The target is a MoaD/ThiS family protein from Halobacteroidaceae.

Target sequence: MKVTVRLFATLKDFFPKNQKKVLVELEAGSTVNEVVEYFGIPQTTPLIIKVNGRSGSKSTVLKDGDRVGIFPPVGGG

Starting nanobody (VHH), numbered sequentially like the target: EVQLVESGGGLVQAGGSLRLSCVASGISIEYMNLAWYRQPPGNERDWVATISKKAKAYADSVKGRFTVSRDNAKNTLYLQMNSLEPEDTATYYCWDIRNRIWGQGTLVTVSS

Computed backbone of the complex, before any changes:
């Protein structure tokens, strides 16, 4: 299956600069955590996850054609 | 210590094919997240492809023409490049994402 991924704000340090988005090929039944690991984002990094514009988590199971956005947490102030 | 050594570059005619190799030492390639990057003359390094244990992805410019793979027994990452174009001319680098280690690079020149 294939999902479209974007990383935002400071997480763009893990994202290729020559791409606006990345189409990631995954095994069927993969979760957002497989995307996190793929980009090399440390498991200890706090993340906000959107799948198709809706709130998700690292455990959210992905479907072919899903759109995944990953953001750093919104800080106070 | 982890080292990455690329090979297989050379001069090829447009429409041709090459296979690049990246031999890893100091760690098993099975557990690495590895990427190919390329640096065209006078430009920055651009991402080409990444492979991990369960995932792979390609830059839009190479999708359908390039295939990334690995051989765990030889501890080697491959990049199969087909339908080469002059704009694929670059020095190609292997990159270990987790350890932040570059190989020395291998030059690919595609002539028209």
């Amino acid at each position: 299956m294939k999902v479209t991924v974007r990383l935002f704000a400071t997480l763009k340090d893990f994202f290729p600069k020559n791409q606006k988005k990345v189409l990631v090929e995954l095994e069927a039944g993969s979760t957002v955590n497989e995307v996190v690991e793929y980009f090399g984002i440390p498991q200890t990094t706090p993340l906000i996850i959107k799948v198709n514009g809706r709130s998700g988590s690292k455990s959210t199971v992905l479907k072919d054609g899903d759109r995944v956005g990953i953001f750093p947490p919104v800080g106070g102030g | 210590e982890v080292q990455l050594v690329e090979s297989g570059g050379g001069l090829v005619q447009a429409g041709g094919s090459l296979r690049l190799s990246c031999v890893a030492s100091g760690i098993s390639i099975e557990y690495m997240n590895l990427a190919w990057y390329r640096q065209p003359p006078g430009n920055e390094r651009d991402w080409v492809a990444t492979i991990s244990k369960k995932a792979k992805a390609y830059a839009d410019s190479v999708k359908g023409r390039f295939t990334v793979s690995r051989d765990n027994a030889k501890n080697t990452l491959y990049l199969q490049m087909n339908s080469l174009e002059p704009e694929d001319t670059a020095t190609y680098y292997c990159w270990d994402i987790r350890n932040r280690i570059w190989g020395q690079g291998t030059l690919v020149t595609v002539s028209s």

All structures and binding effects described here come from computational prediction, and none from measurement.

Candidate 1 introduces N33T into CDR1 of the starting nanobody, which serves as the template, the best design so far. N33 forms a hydrogen bond to the backbone of target E37. With N33T in place, the target is predicted to be engaged about as well as by the template. T33 loses that bond and only grazes target Y38, suggesting that the bond contributes little in this setting. The template keeps N33.

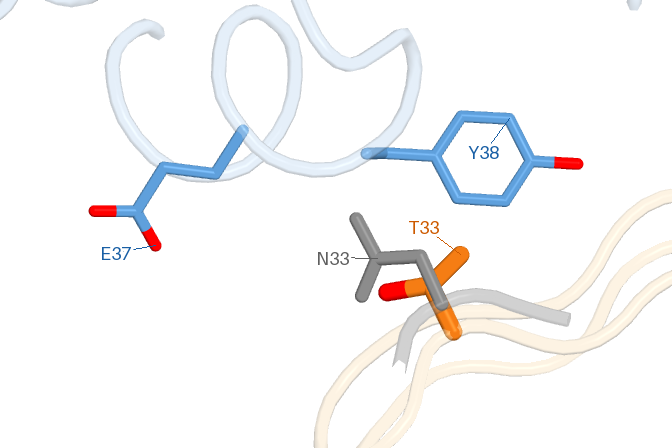
N33T near target E37 and Y38, with the old side chain in gray, the new one in orange and target residues in blue. Dashes in these pictures mark polar contacts in a single prediction; some don't hold up in repeat predictions, and the text doesn't count them.

Candidate 2 carries Y58K in CDR2, where Y58 makes marginal contact with target L23. In terms of predicted binding, Y58K leaves the binder on par with the template. K58 finds no consistent partner, and binder A57 no longer packs against target Y38. The aromatic ring at position 58 appears dispensable, but the substitution is not adopted.

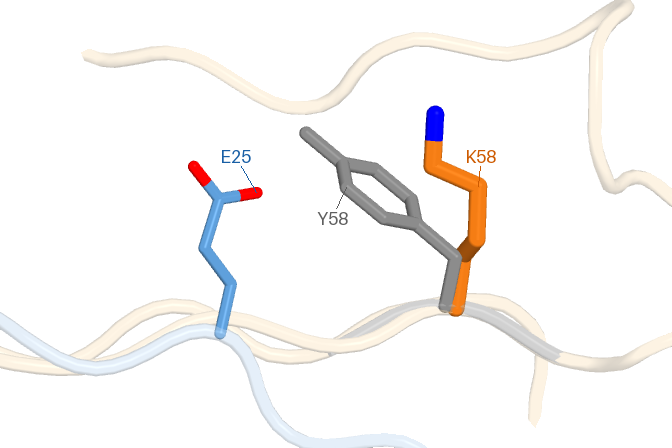
Y58K, shown with target E25.

Candidate 3 carries A57I. In CDR2, A57 rests against both V24, on a target strand, and Y38, on a target helix. The computed verdict is that A57I strongly destabilizes binding. The complex cannot be modelled reliably, so the contacts of I57 are unknown. Although isoleucine is chemically suited to such hydrophobic neighbors, the space between them is probably too small for it. A57 stays.

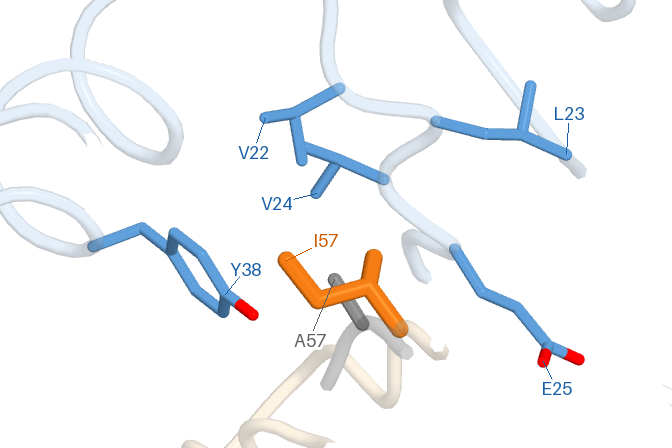
A57I with target V22 to E25 and Y38.

Candidate 4 combines T50V+S52H+K56N, all in CDR2. T50 packs against target Y38, S52 brushes the same residue, and K56 lies against target E25, with a hydrogen bond joining their backbones. For predicted binding, the combination is highly detrimental and is discarded. No dependable binding geometry emerges. Altering two neighbors of Y38 may disturb the fit around its ring, but this candidate alone cannot apportion the loss.

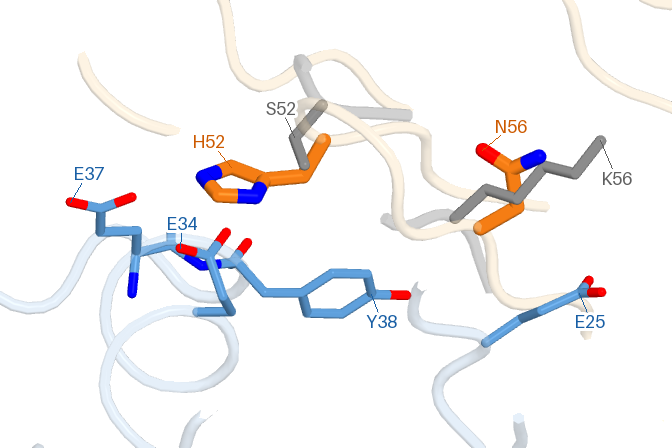
S52H and K56N with target E25, E34, E37 and Y38.

Candidate 5 carries S52I alone, replacing the serine that lightly contacts target Y38. In the prediction, S52I is a major setback. The binder's placement becomes uncertain, leaving no contacts to interpret. Isoleucine branches immediately next to the backbone, and that shape may fit poorly beside Y38 in this template. S52 is retained.

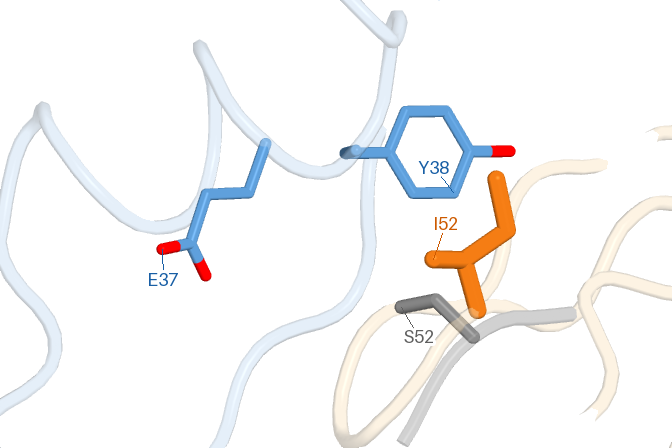
S52I beside target E37 and Y38.

Candidate 6 combines T50L+Y58D+A59Q in CDR2. T50 sits against target Y38, while Y58 just reaches target L23 and A59 just reaches target N18 and Q19. Together, the substitutions are predicted to destabilize the complex, and none is kept. The model gives no trustworthy arrangement of the two proteins. Leucine could crowd Y38, and aspartate brings negative charge toward a strand that already bears target E25, but neither explanation is tested separately.

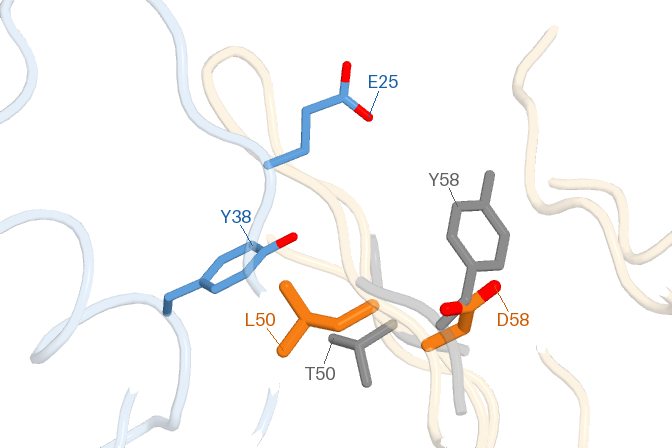
T50L and Y58D with target E25 and Y38.

Candidate 7 combines N33G+K54R+A57I. N33 hydrogen-bonds to the main chain of target E37, K54 in CDR2 lies against target E27, and A57 contacts target V24 and Y38. With these substitutions in place, the target is expected to be engaged far less well than by the template, which remains unchanged. The interface cannot be resolved with confidence. Since A57I causes a large loss by itself, the result says little about N33G or K54R.

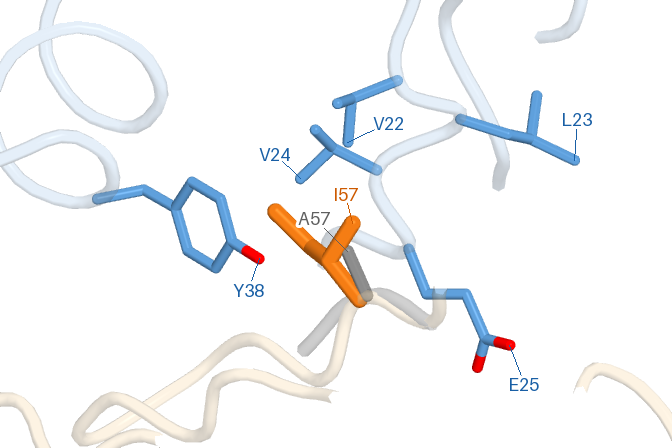
A57I with target V22 to E25 and Y38, with the variant superimposed on the template's pose.

Candidate 8 isolates T50V, at the threonine that packs against target Y38. For binding the target, T50V is predicted to make the binder far inferior to the template. No reliable complex is obtained. Valine is nearly the same size and shape as threonine, with a methyl in place of the hydroxyl, so the hydroxyl probably matters, although the modelled contacts do not show how. This substitution could suffice to explain candidate 4. T50 stays.

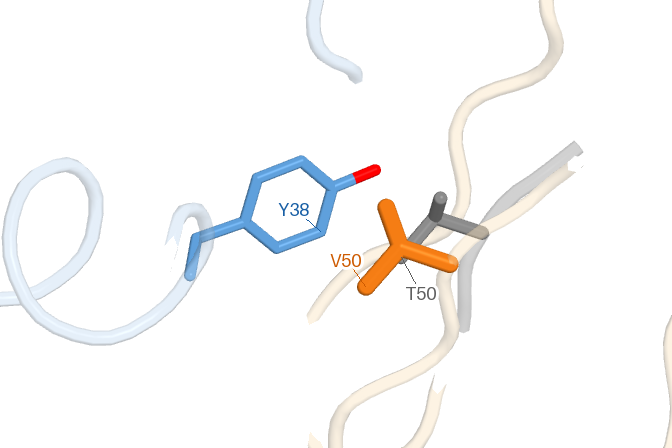
T50V next to target Y38.

Candidate 9 combines A55Y+A57N+Y58G in CDR2. Both alanines pack against target Y38, A57 also meets target V24, and Y58 skims target L23. The set is computed to be strongly destabilizing for binding and is dropped. Its contacts cannot be assigned. Enlarging both alanines plausibly overfills the space around Y38, and glycine at position 58 may loosen the backbone, but the individual effects are unresolved.

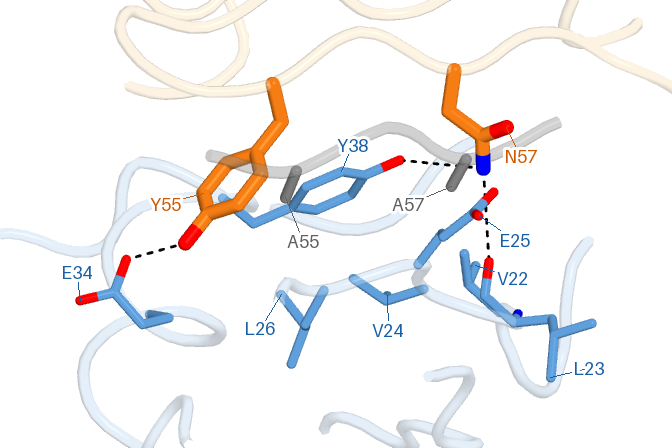
A55Y and A57N with target V22 to L26, E34 and Y38.

Candidate 10 combines T50N+A57R+Y58Q. In the template, T50 and A57 both contact target Y38, A57 also touches target V24, and Y58 has only a glancing contact with target L23. The predicted effect on binding is severely detrimental, so the template stands. No well-defined binding mode is found. A long, charged arginine is an unlikely fit where isoleucine already fares poorly, though the loss of T50 may contribute too.

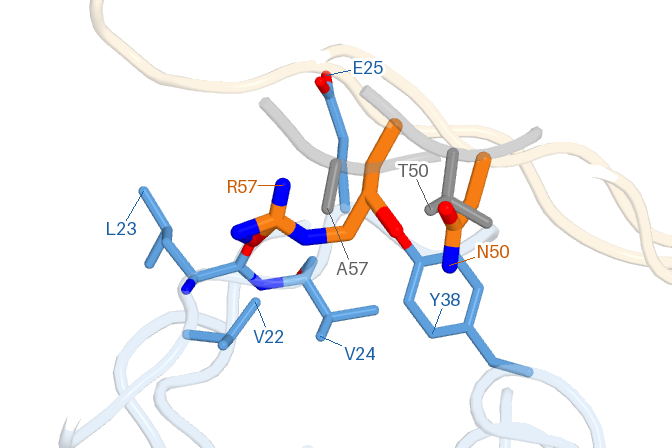
T50N and A57R with target V22 to E25 and Y38.

Candidate 11 combines T50L+A55M+A57W, replacing three residues that pack against target Y38, with A57 also contacting target V24. The modelled result is a large setback, and the substitutions are set aside. The position of the binder is again uncertain. All three replacements are larger and hydrophobic, suggesting that added nonpolar surface cannot compensate for crowding around Y38.

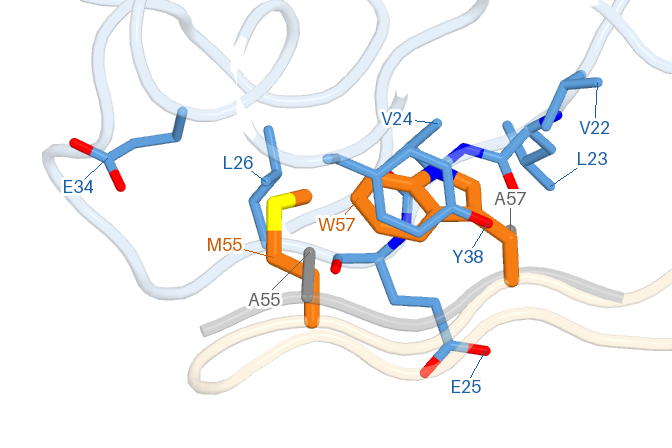
A55M and A57W with target V22 to L26, E34 and Y38, with the variant overlaid on the template's pose.

Candidate 12 carries K56L. K56 packs against target E25 and shares a backbone hydrogen bond with it. The substitution leaves the predicted stability of the complex essentially unchanged. L56 loses the packing contact but preserves the hydrogen bond. This position therefore seems to work mainly through its backbone, with little need for a positive charge opposite E25. The template keeps K56.

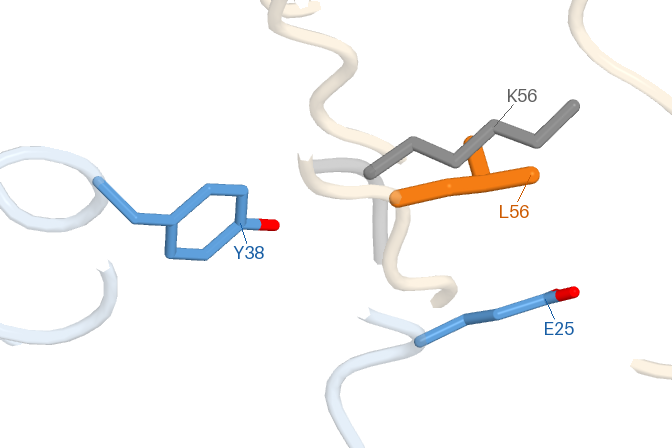
K56L with target E25 and Y38.

Candidate 13 carries A57G, removing the methyl group that contacts target V24 and Y38. With A57G in place, the target is predicted to be engaged far better than by the template. The backbone of G57 now hydrogen-bonds to Y38, and binder S52 advances from a light touch to packing against that tyrosine. Removing the methyl probably lets Y38 approach the CDR2 backbone, consistent with the losses seen whenever position 57 is enlarged. This candidate becomes the template.

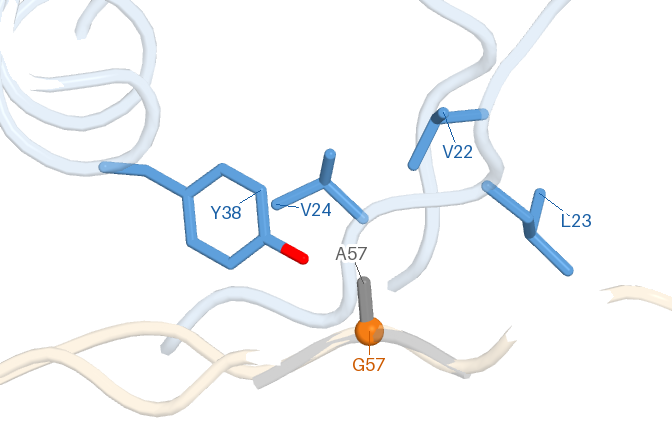
A57G with target V22 to V24 and Y38.

Candidate 14 adds A55R to the template containing G57. A55 packs against target Y38. In predicted binding, A55R makes the binder markedly inferior to the template. No credible model of the complex results. The acidic target residues nearby might seem to invite arginine, but the site probably lacks room for it, a reading also compatible with the combinations containing A55Y or A55M. A55 is retained.

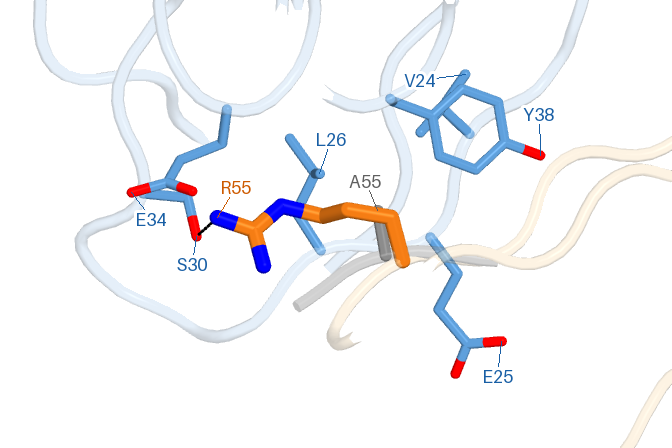
A55R with target V24 to L26, S30, E34 and Y38.

Candidate 15 adds Y31L+S52M+I97V to the same template. Y31 in CDR1 has no persistent target contact, S52 packs against target Y38, and I97 in CDR3 lightly touches target Y38, F39 and G40. The computed verdict is stabilizing for binding, and all three substitutions enter the template.

M52 packs along the target helix against E34, E37 and Y38, whereas L31 remains out of steady contact and V97 keeps the same faint contacts. Elsewhere, binder N33 gains a hydrogen bond to the backbone of target Y38, framework D46 packs against target N18, and binder K54 forms a backbone-to-backbone hydrogen bond with target E27. The flexible, unbranched methionine may reach along the helix in a way isoleucine cannot. However, S52M is never tested alone and S52I was tested before G57 was present, so the gain belongs to the set.

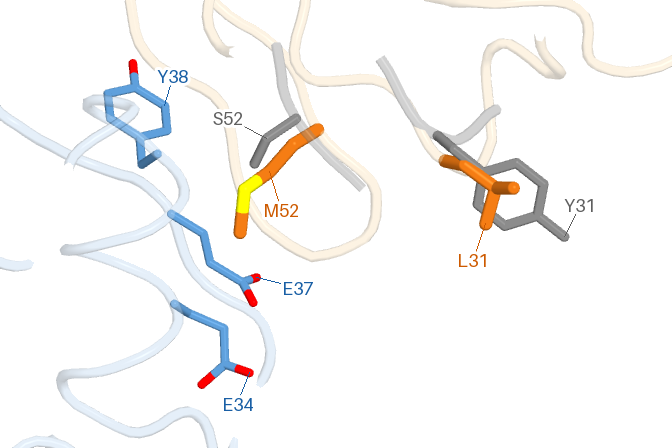
Y31L and S52M with target E34, E37 and Y38.

Candidate 16 carries G57L, replacing the glycine whose backbone hydrogen-bonds to target Y38. G57L is predicted to be highly detrimental to binding. The complex can no longer be modelled with confidence. Leucine presumably fills the space that Y38 needs to reach the backbone, in keeping with the other bulky residues tried here. G57 stays.

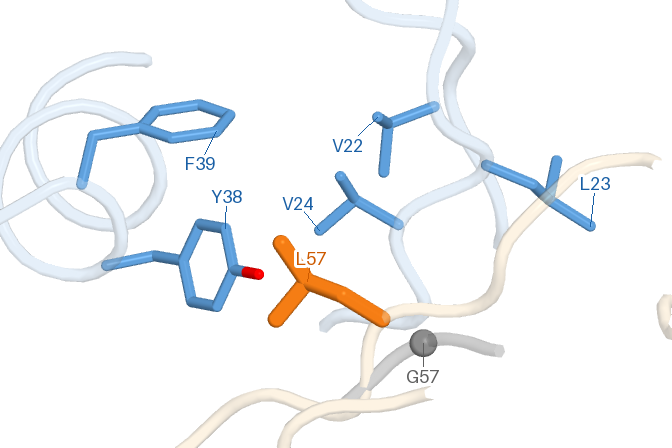
G57L with target V22 to V24, Y38 and F39.

The best design overall is candidate 15, which differs from the start by Y31L+S52M+A57G+I97V. It is predicted to bind far better than the starting nanobody, and its interface is modelled with confidence.

Final sequence: EVQLVESGGGLVQAGGSLRLSCVASGISIELMNLAWYRQPPGNERDWVATIMKKAKGYADSVKGRFTVSRDNAKNTLYLQMNSLEPEDTATYYCWDVRNRIWGQGTLVTVSS

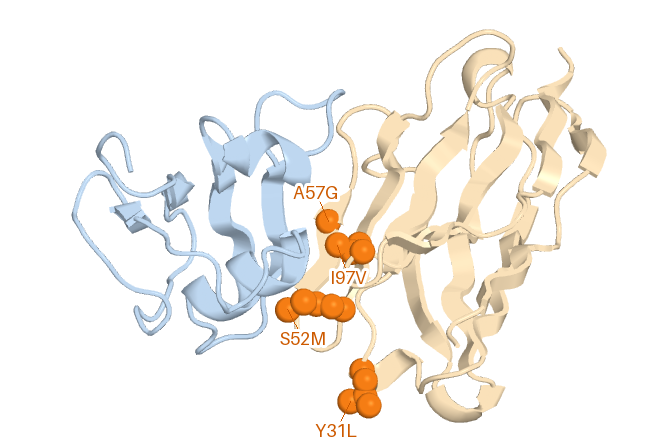
The final complex, with the target in pale blue, the binder in pale orange and side chains that differ from the start as orange spheres.

For this target, the predictions favor a binder whose CDR2 fits closely around target Y38. The clearest preference is for glycine at binder position 57, with its backbone available for hydrogen bonding. Threonine is favored at 50 and a small alanine at 55. Methionine at 52, supported only as part of a combination, extends the packing to target E34 and E37.

Around this center, the modelled interface relies on hydrogen bonds involving the main chain. Binder K54 and K56 pair with the backbones of target E27 and E25, and binder N33 bonds to those of target E37 and Y38. In the framework, W47 packs against target P16, Q19 and V22 and bonds to N18, D46 contacts N18, and D60 bonds to Q19, although none of these framework positions is varied.

Positions 33, 56 and 58 appear more permissive, accepting threonine, leucine and lysine, respectively, in the starting design without predicted gain or loss. The predictions argue against enlarging position 57, placing arginine at 55 or isoleucine at 52, and removing the hydroxyl at 50. Near target Y38, close fit appears to count for more than added hydrophobic bulk or complementary charge.